The binder covers a patch of TusB, a sulfurtransferase complex subunit from Gammaproteobacteria, where strands lie between helices and loops. This surface mixes hydrophobic side chains with polar and charged ones. The binder is an antibody Fv, with chains VH and VL. Every structure and binding effect described here is computed rather than measured.

Target sequence: MILHTVNKSPQNPALKTCLRVAAKDSAILLIEDGVYAALEGTELEGLRDHQVYALAPDVKARGILDKLSSQITLVDYAGFVVLTEQYDCVQSWY

Starting design: VH: QVQLVQSGAEVKKPGSSVKVSCKASGGNFNDYAIHWVRQAPGQGLEWMGEIFPIIDKADYNQRFKGRVTITADESTSTAYMELSSLRSEDTAVYYCARSSLSSPFKRLDIWGQGTLVTVSS VL: DIVMTQTPLSLSVTPGQPASISCRSSQSFGSRFLLRLIHWYLQKPGQSPQLLIYELSKRASGVPDRFSGSGSGTDFTLKISRVEAEDVGVYYCMQSYRNPFTFGQGTKLEIK

Folding the sequences together gives this model.
Amino acid sequence: MILHTVNKSPQNPALKTCLRVAAKDSAILLIEDGVYAALEGTELEGLRDHQVYALAPDVKARGILDKLSSQITLVDYAGFVVLTEQYDCVQSWY
Amino acid sequence: QVQLVQSGAEVKKPGSSVKVSCKASGGNFNDYAIHWVRQAPGQGLEWMGEIFPIIDKADYNQRFKGRVTITADESTSTAYMELSSLRSEDTAVYYCARSSLSSPFKRLDIWGQGTLVTVSS
Amino acid sequence: DIVMTQTPLSLSVTPGQPASISCRSSQSFGSRFLLRLIHWYLQKPGQSPQLLIYELSKRASGVPDRFSGSGSGTDFTLKISRVEAEDVGVYYCMQSYRNPFTFGQGTKLEIK
């Protein structure tokens, strides 16, 4: 099982490529500029099929307040560590 | 130790609104998600929505869309749930509960005492 | 919505005897990670719900080791190895995987 981390905005192909290859039982963690993929109305095909997280400090720093999609779960840095501990591998998409 | 203390019971008429408060003490309010769950008399539990105070983001059960508003005030460590256009079937005990952002699994580990809202003519 | 279906809806148990409560989901929780989105709550008479079992099988603080949780796929089980009088109340399973988060209908446990 793989945790996929994505740090590029949805204009970059990284998230699309991640979604194309990600297994159904994998999770996606949006960090840095990757959190822009969580915006309501900026949907990528396949995003709803996965467990998707966003790092709350990165969301707060970018001012994406009440515009986040309800399908995204927020974690703090400790929650990020818990996520990484649950998976056999971490795959970074930058 | 984190505690959640809710506002007192309310009696309301159909068509009006109610606003229930949930004050958190202990811990850091921005480390939580505050959830609202209701229980009609003799019935089970129904999740209504949640708020993340750190970014002021509320998520709703679509069953309540247009009638529920969940807000938070970081300065007082208080979350609010407002339910409008009340009907008799909205008579229930309304609970707040928290989950910590330190876990990706969203368990509701601390619950308020509940607030009875009675809607009758 | 993911539907959580509990059986039985009511249990009457002699003190010291075991009890078992089943919860079935309308969607599969087909990985170790997804199974950790299953939680159990106990609502004792006249009280708020309280966390009992979280992440499928972990006991909340203060919960005795006679309580255990397990499951896979769509089928989850809460077991009490020896029921005591303090265990009376209504037990709820819950999923935190998809909005809206949903509870089972509840299982009322009574002492014979």
């Amino acid at each position: 099982m793989i945790l996929h981390t994505v740090n590029k905005s949805p204009q970059n192909p990284a998230l699309k490529t991640c979604l194309r290859v990600a297994a159904k039982d994998s999770a996606i963690l949006l960090i840095e500029d990757g959190v822009y993929a969580a915006l309501e109305g900026t949907e990528l095909e396949g995003l709803r099929d996965h467990q998707v997280y966003a790092l709350a400090p990165d969301v707060k720093a970018r001012g994406i307040l009440d515009k986040l999609s309800s399908q995204i779960t927020l974690v703090d840095y400790a929650g990020f560590v818990v996520l990484t501990e649950q998976y056999d591998c971490v795959q970074s998409w930058y | 130790q984190v505690q959640l203390v809710q506002s007192g019971a309310e009696v309301k008429k159909p068509g009006s609104s109610v606003k229930v408060s949930c004050k958190a003490s202990g811990g850091n309010f921005n480390d939580y998600a505050i959830h609202w769950v209701r229980q009609a008399p003799g019935q089970g539990l129904e999740w209504m929505g949640e708020i993340f105070p750190i970014i002021d983001k509320a998520d709703y059960n679509q069953r309540f869309k247009g009638r529920v508003t969940i807000t938070a005030d970081e300065s007082t460590s208080t979350a609010y749930m407002e339910l409008s256009s009340l009907r008799s079937e909205d008579t229930a005990v309304y609970y707040c509960a928290r989950s910590s952002l330190s876990s990706p699994f969203k368990r509701l580990d601390i619950w308020g005492q509940g607030t009875l809202v009675t809607v009758s003519s | 919505d993911i539907v959580m279906t509990q059986t039985p809806l009511s249990l009457s148990v002699t003190p010291g005897q075991p009890a078992s409560i089943s919860c079935r989901s309308s969607q599969s929780f087909g990985s170790r990670f997804l199974l950790r989105l299953i939680h159990w709550y106990l609502q004792k008479p006249g009280q708020s719900p309280q966390l009992l079992i979280y992440e499928l099988s972990k006991r909340a603080s203060g919960v005795p080791d006679r309580f255990s949780g397990s499951g896979s796929g769509t089928d989850f089980t809460l077991k009490i190895s020896r029921v005591e009088a303090e265990d009376v109340g209504v037990y709820y399973c819950m999923q935190s995987y998809r909005n809206p988060f949903t509870f089972g209908q509840g299982t009322k446990l009574e002492i014979k």

Residues are numbered sequentially along each chain, without an antibody numbering scheme. Each candidate is compared with the parent sequence, meaning the best design up to that point, and its replacements are carried forward only if predicted binding improves.

Would the candidate with VH F52K and VH P104V outcompete the parent sequence for the target?

Prediction: No, plausibly it would lose by a wide margin. In the parent, VH F52 rests on target L74, while VH P104 sits against target Y53, V82 and L83 and hydrogen-bonds to that tyrosine through its backbone. The candidate cannot be placed reliably on the target. Either replacement could be disturbing hydrophobic packing.

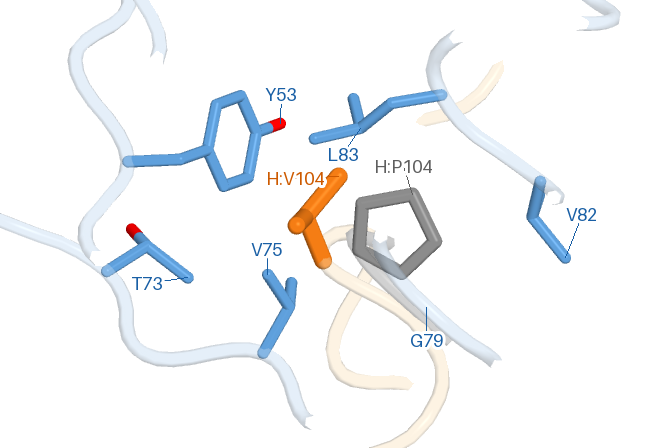
VH P104V laid onto the parent's pose, with the old side chain gray, the new one orange and target residues including Y53, V82 and L83 blue. In every panel, a dashed line is a polar contact in that particular model; the discussion ignores those that don't recur across predictions.

Is VH D59N together with VH L101T deleterious to binding?

Prediction: Yes, it is expected to be severely deleterious. VH D59 originally touches target S70, and VH L101 lies along target L74, V75 and D76, pairing its backbone with the last. No dependable pose emerges afterward. Threonine may be too short and polar for that stretch, though its effect is not isolated here.

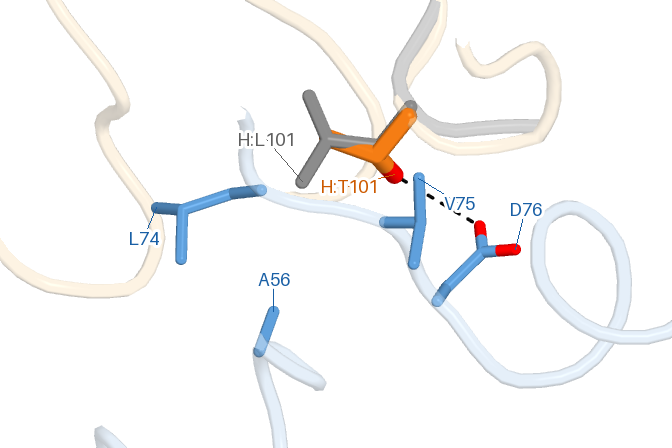
VH L101T beside target A56, L74, V75 and D76.

In which direction, if any, does VL R32L move binding?

Prediction: Neither; computed binding stays about level. The arginine contacts target M1 and forms a salt bridge with target D88, whereas leucine finds no lasting partner. That salt bridge therefore seems to contribute little.

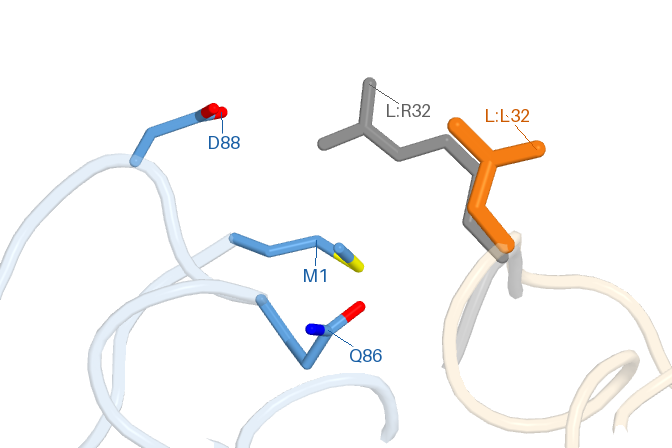
VL R32L near target M1, Q86 and D88.

Would the VH S102N candidate outcompete the parent sequence?

Prediction: Plausibly not; they look evenly matched. Serine and asparagine both merely graze target D76, A78, G79 and V82. Exchanging these small polar side chains apparently offers the target nothing new.

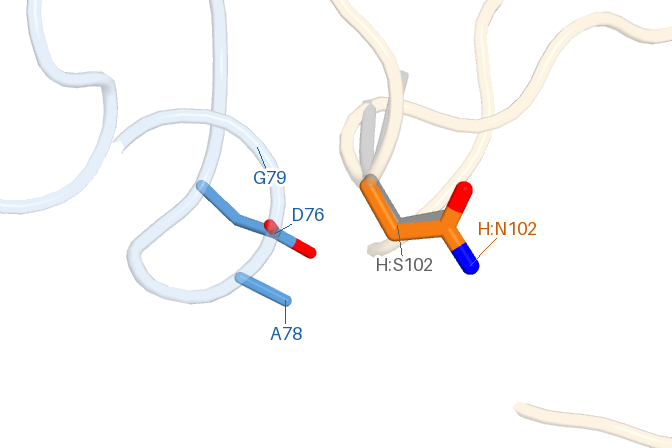
VH S102N near target D76, A78 and G79.

Is VH L101N deleterious to binding?

Prediction: Yes, modelled binding suffers greatly. Leucine's fit along target L74, V75 and D76 gives way to a complex with no trustworthy arrangement. Asparagine is similar in size but polar, which suggests that hydrophobic character matters here. Leucine's packing may also steady the backbone hydrogen bond to target D76.

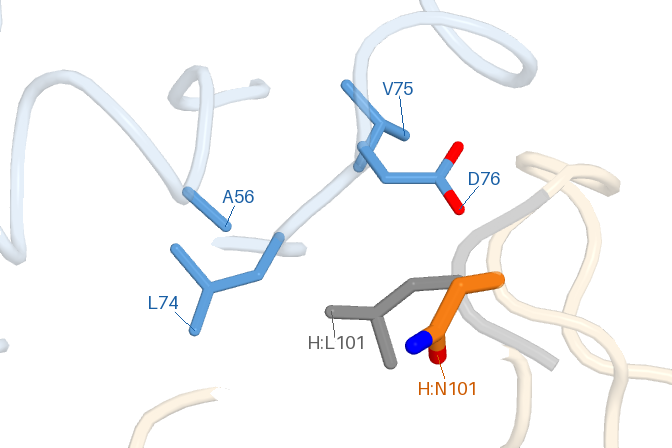
VH L101N beside target A56, L74, V75 and D76.

Which way, if at all, does binding shift with VL F33P?

Prediction: Upward: predicted binding improves, and this candidate becomes the parent sequence. Phenylalanine spreads across target Q51, Y53, L83, Q86 and Y87, while proline settles against target M1 and Y87. The backbone hydrogen bond from VH P104 to target Y53 also disappears. These contacts do not explain the gain, though proline might hold the first VL binding loop in a favorable shape.

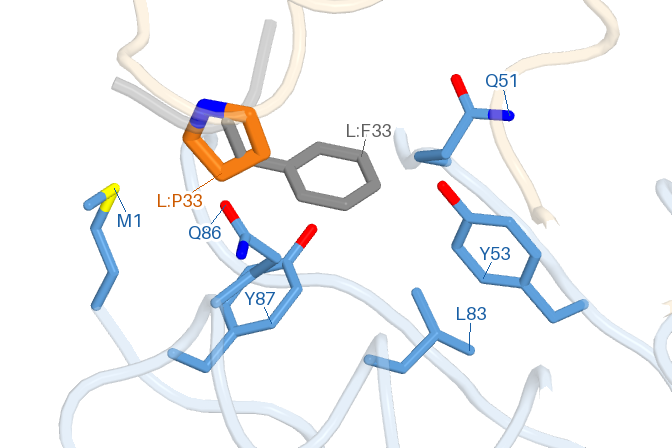
VL F33P among target M1, Q51, Y53, L83, Q86 and Y87.

Would a candidate carrying VH N30D and VL R98G outcompete the parent sequence?

Prediction: Plausibly not; neither has a clear edge. VH residue 30 only brushes target K60, whether neutral or acidic. VL R98 skims target R48, H50 and Q71, and glycine gives up even that. Elsewhere, VH K57 gains a hydrogen bond to the backbone of target L68. Both replaced positions look peripheral, although opposing effects could cancel.

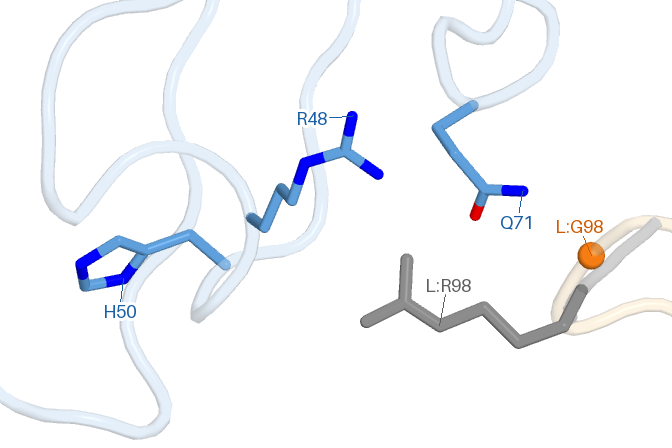
VL R98G near target R48, H50 and Q71.

Is the combination of VH I55F and VH P104F deleterious to binding?

Prediction: Yes, the computed loss is large. In the parent, VH I55 nestles among target V59, K60, L68 and L74, and VH P104 meets target Y53, V82 and L83. With phenylalanine at both sites, the binder's placement becomes uncertain. The rings are hydrophobic, but either may be too bulky for its space.

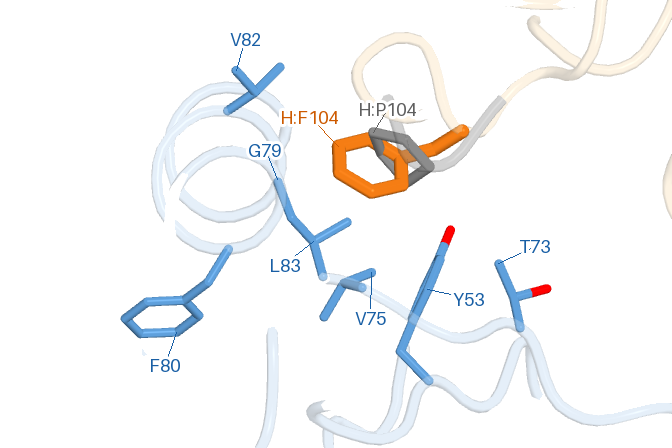
VH P104F with target residues including Y53, V75, V82 and L83.

For VH P104Y, what is the direction of any change in binding?

Prediction: Downward: predicted binding deteriorates sharply. Proline fits against target Y53, V82 and L83, and tyrosine here is enough by itself to leave no reliable pose. Proline's compact ring probably suits this hydrophobic patch, and its restricted backbone may help shape the third VH binding loop.

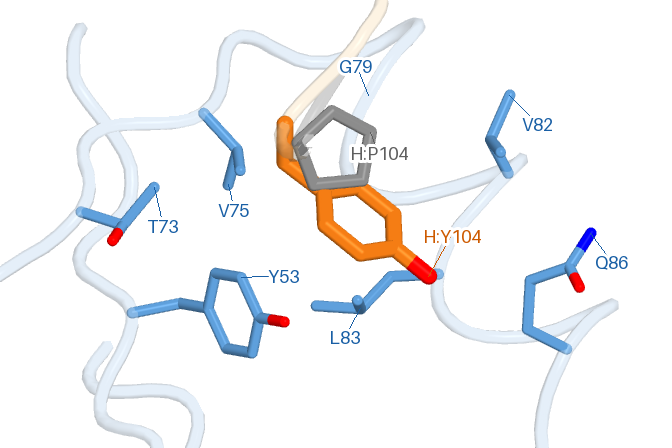
VH P104Y with target residues including Y53, V82, L83 and Q86.

Would the candidate with VH P104L and VL N99F outcompete the parent sequence?

Prediction: No, it would plausibly fall far behind. Beforehand, VH P104 is seated on target Y53, V82 and L83, while VL N99 hardly reaches target S70 and Q71. Afterward, the pose is too uncertain to assign contacts. Losing the proline is the likelier cause, but the VL replacement may contribute.

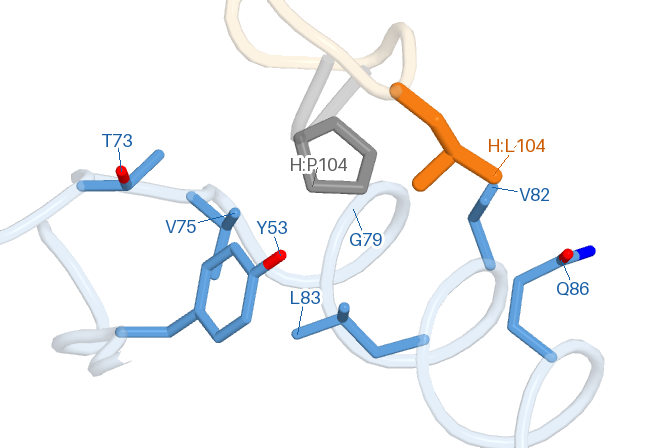
VH P104L laid onto the parent's pose, near target Y53, V82 and L83.

Is VH I55V deleterious to binding?

Prediction: No; it is predicted to be advantageous, and it joins VL F33P in the parent sequence. Valine keeps isoleucine's contacts with target V59 and K60 but lets go of target L68 and L74. Meanwhile, VH K57 comes to rest on target L74. Trimming one carbon may make room for that lysine while preserving a hydrophobic, branched side chain.

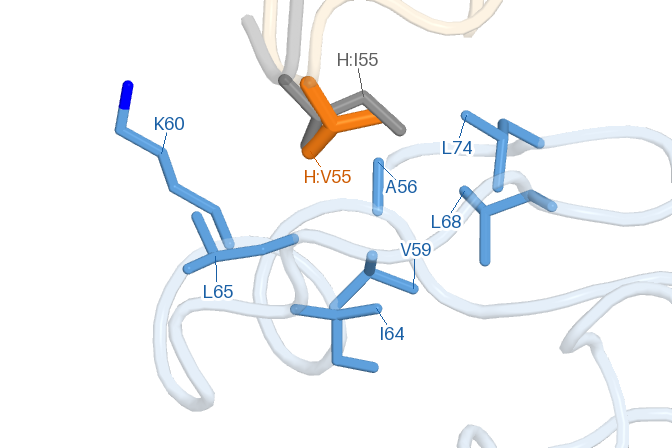
VH I55V with target residues including V59, K60, L68 and L74.

In which direction, if any, does VL S31D move binding?

Prediction: There is no directional change in modelled binding. Serine lightly touches target M1 and D25. Aspartate sits more firmly against the methionine, and VH F105 gains contact with target L83, but the new negative charge lies close to target D25. Repulsion may offset the added packing.

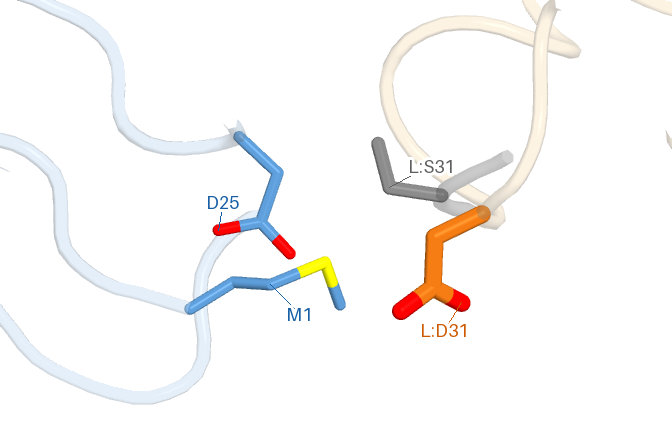
VL S31D beside target M1 and D25.

Would a candidate combining VH P104L and VL R98Y outcompete the parent sequence?

Prediction: No, plausibly it would lose heavily. The parent's VH P104 lies on target Y53, V82 and L83, whereas VL R98 only grazes target R48, D49, H50 and Q71. The candidate has no convincing placement. Although the replacements are not separated, the result fits the idea that hydrophobicity alone cannot substitute for proline's shape.

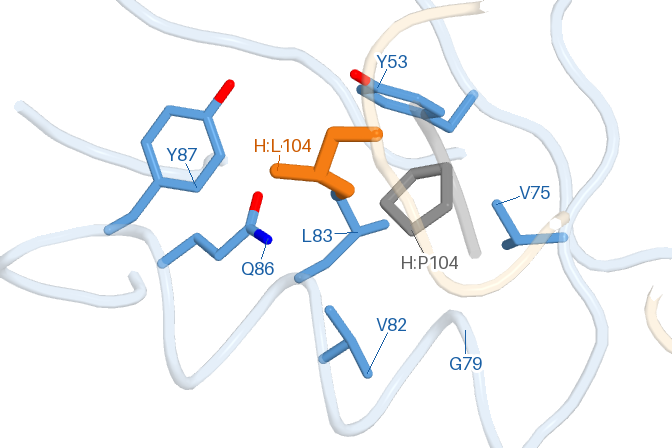
VH P104L with target residues including Y53, V82, L83 and Y87.

Is VH F52I together with VH P104S deleterious to binding?

Prediction: Yes, a steep decline is expected. The replacements remove the aromatic ring that meets target L74 and the proline that meets target Y53, V82 and L83, leaving the pose unresolved. Serine is small, so crowding at VH position 104 is an unlikely explanation. Lost packing at either site, or a looser loop, could be responsible.

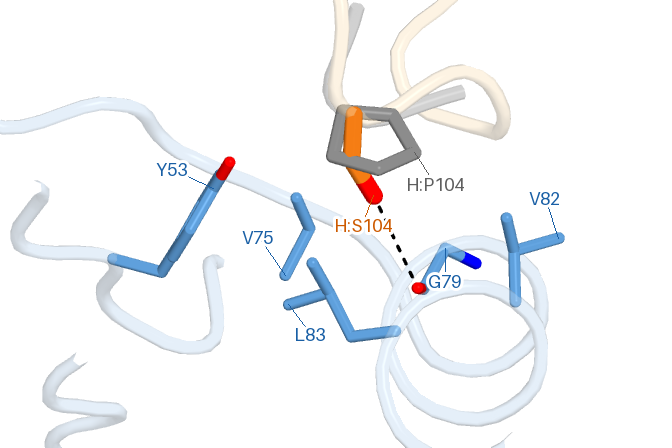
VH P104S near target Y53, V75, G79, V82 and L83.

Which way, if at all, does binding shift with VH F52Y and VH K106R?

Prediction: Upward: computed binding improves, and both replacements enter the parent sequence. Tyrosine retains the ring's contact with target L74 and adds a hydrogen bond to that residue's backbone. Arginine likewise keeps lysine's contact with target T73 and adds a hydrogen bond to it. Each seems to supply a polar partner to this strand without sacrificing packing, but neither can be credited alone.

Farther away, the backbone of VH A58 hydrogen-bonds to target K67, and target D25 gains a hydrogen bond from VL S31 and contact with VL L34. The salt bridge between VL R32 and target D88 is lost.

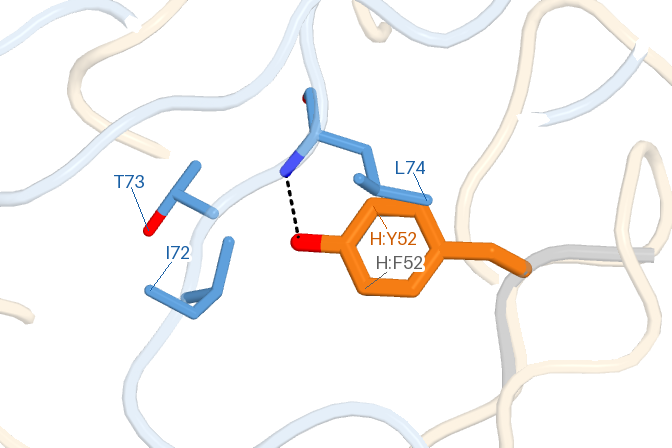
VH F52Y beside target I72, T73 and L74.

Would the VL L37F candidate outcompete the parent sequence?

Prediction: No, plausibly it would lose. Leucine and phenylalanine both lean on target Q51, but other contacts change. VH P104 regains its backbone hydrogen bond to target Y53, while the bonds from VH A58 to target K67 and from VH R106 to target T73 vanish, as does the contact of VL L34 with target D25. The larger ring may nudge the binder out of its preferred position.

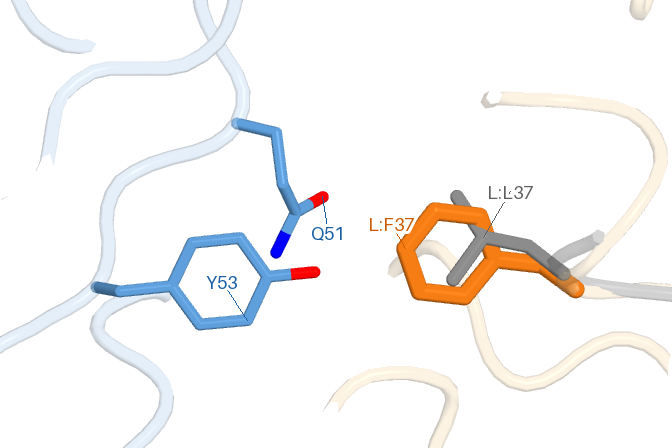
VL L37F beside target Q51 and Y53.

The best design overall carries VH F52Y, VH I55V, VH K106R and VL F33P, and it is predicted to bind far better than the starting design.

Final design: VH: QVQLVQSGAEVKKPGSSVKVSCKASGGNFNDYAIHWVRQAPGQGLEWMGEIYPIVDKADYNQRFKGRVTITADESTSTAYMELSSLRSEDTAVYYCARSSLSSPFRRLDIWGQGTLVTVSS VL: DIVMTQTPLSLSVTPGQPASISCRSSQSFGSRPLLRLIHWYLQKPGQSPQLLIYELSKRASGVPDRFSGSGSGTDFTLKISRVEAEDVGVYYCMQSYRNPFTFGQGTKLEIK

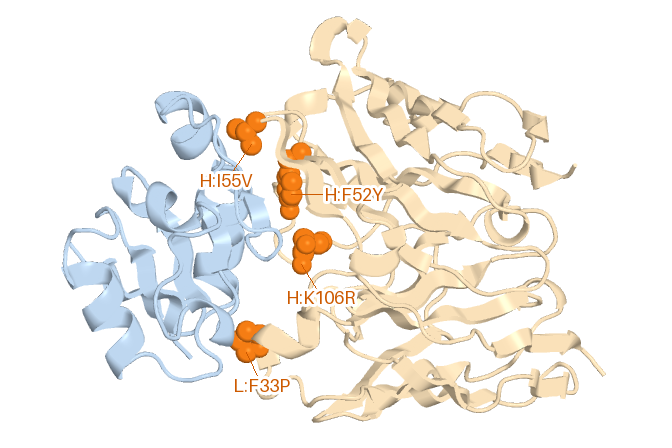
The whole final complex, with the target pale blue, the binder pale orange and the side chains that differ from the start shown as orange spheres.

Against this surface of TusB, the predictions favor a binder anchored by VH L101 and VH P104. The leucine provides a hydrophobic side chain along target L74 to D76, together with backbone pairing, and the proline provides a compact, rigid ring against target Y53, V82 and L83. Around them, the favored choices are a small hydrophobic valine at VH 55, facing target V59 and K60, and proline at VL 33, facing target M1 and Y87. VH Y52 and VH R106, favored as a pair, combine packing with hydrogen bonds at target L74 and T73.

The replacements tried at VH 30 and 102 and at VL 31 and 32 make little predicted difference, the first being tested only alongside VL R98G. The changes to avoid are a polar residue at VH 101, loss of the proline at VH 104 and a bulky phenylalanine at VL 37. Removing the aromatic ring at VH 52 or adding one at VH 55 also looks risky, though those changes appear only in candidates that lose VH P104 as well.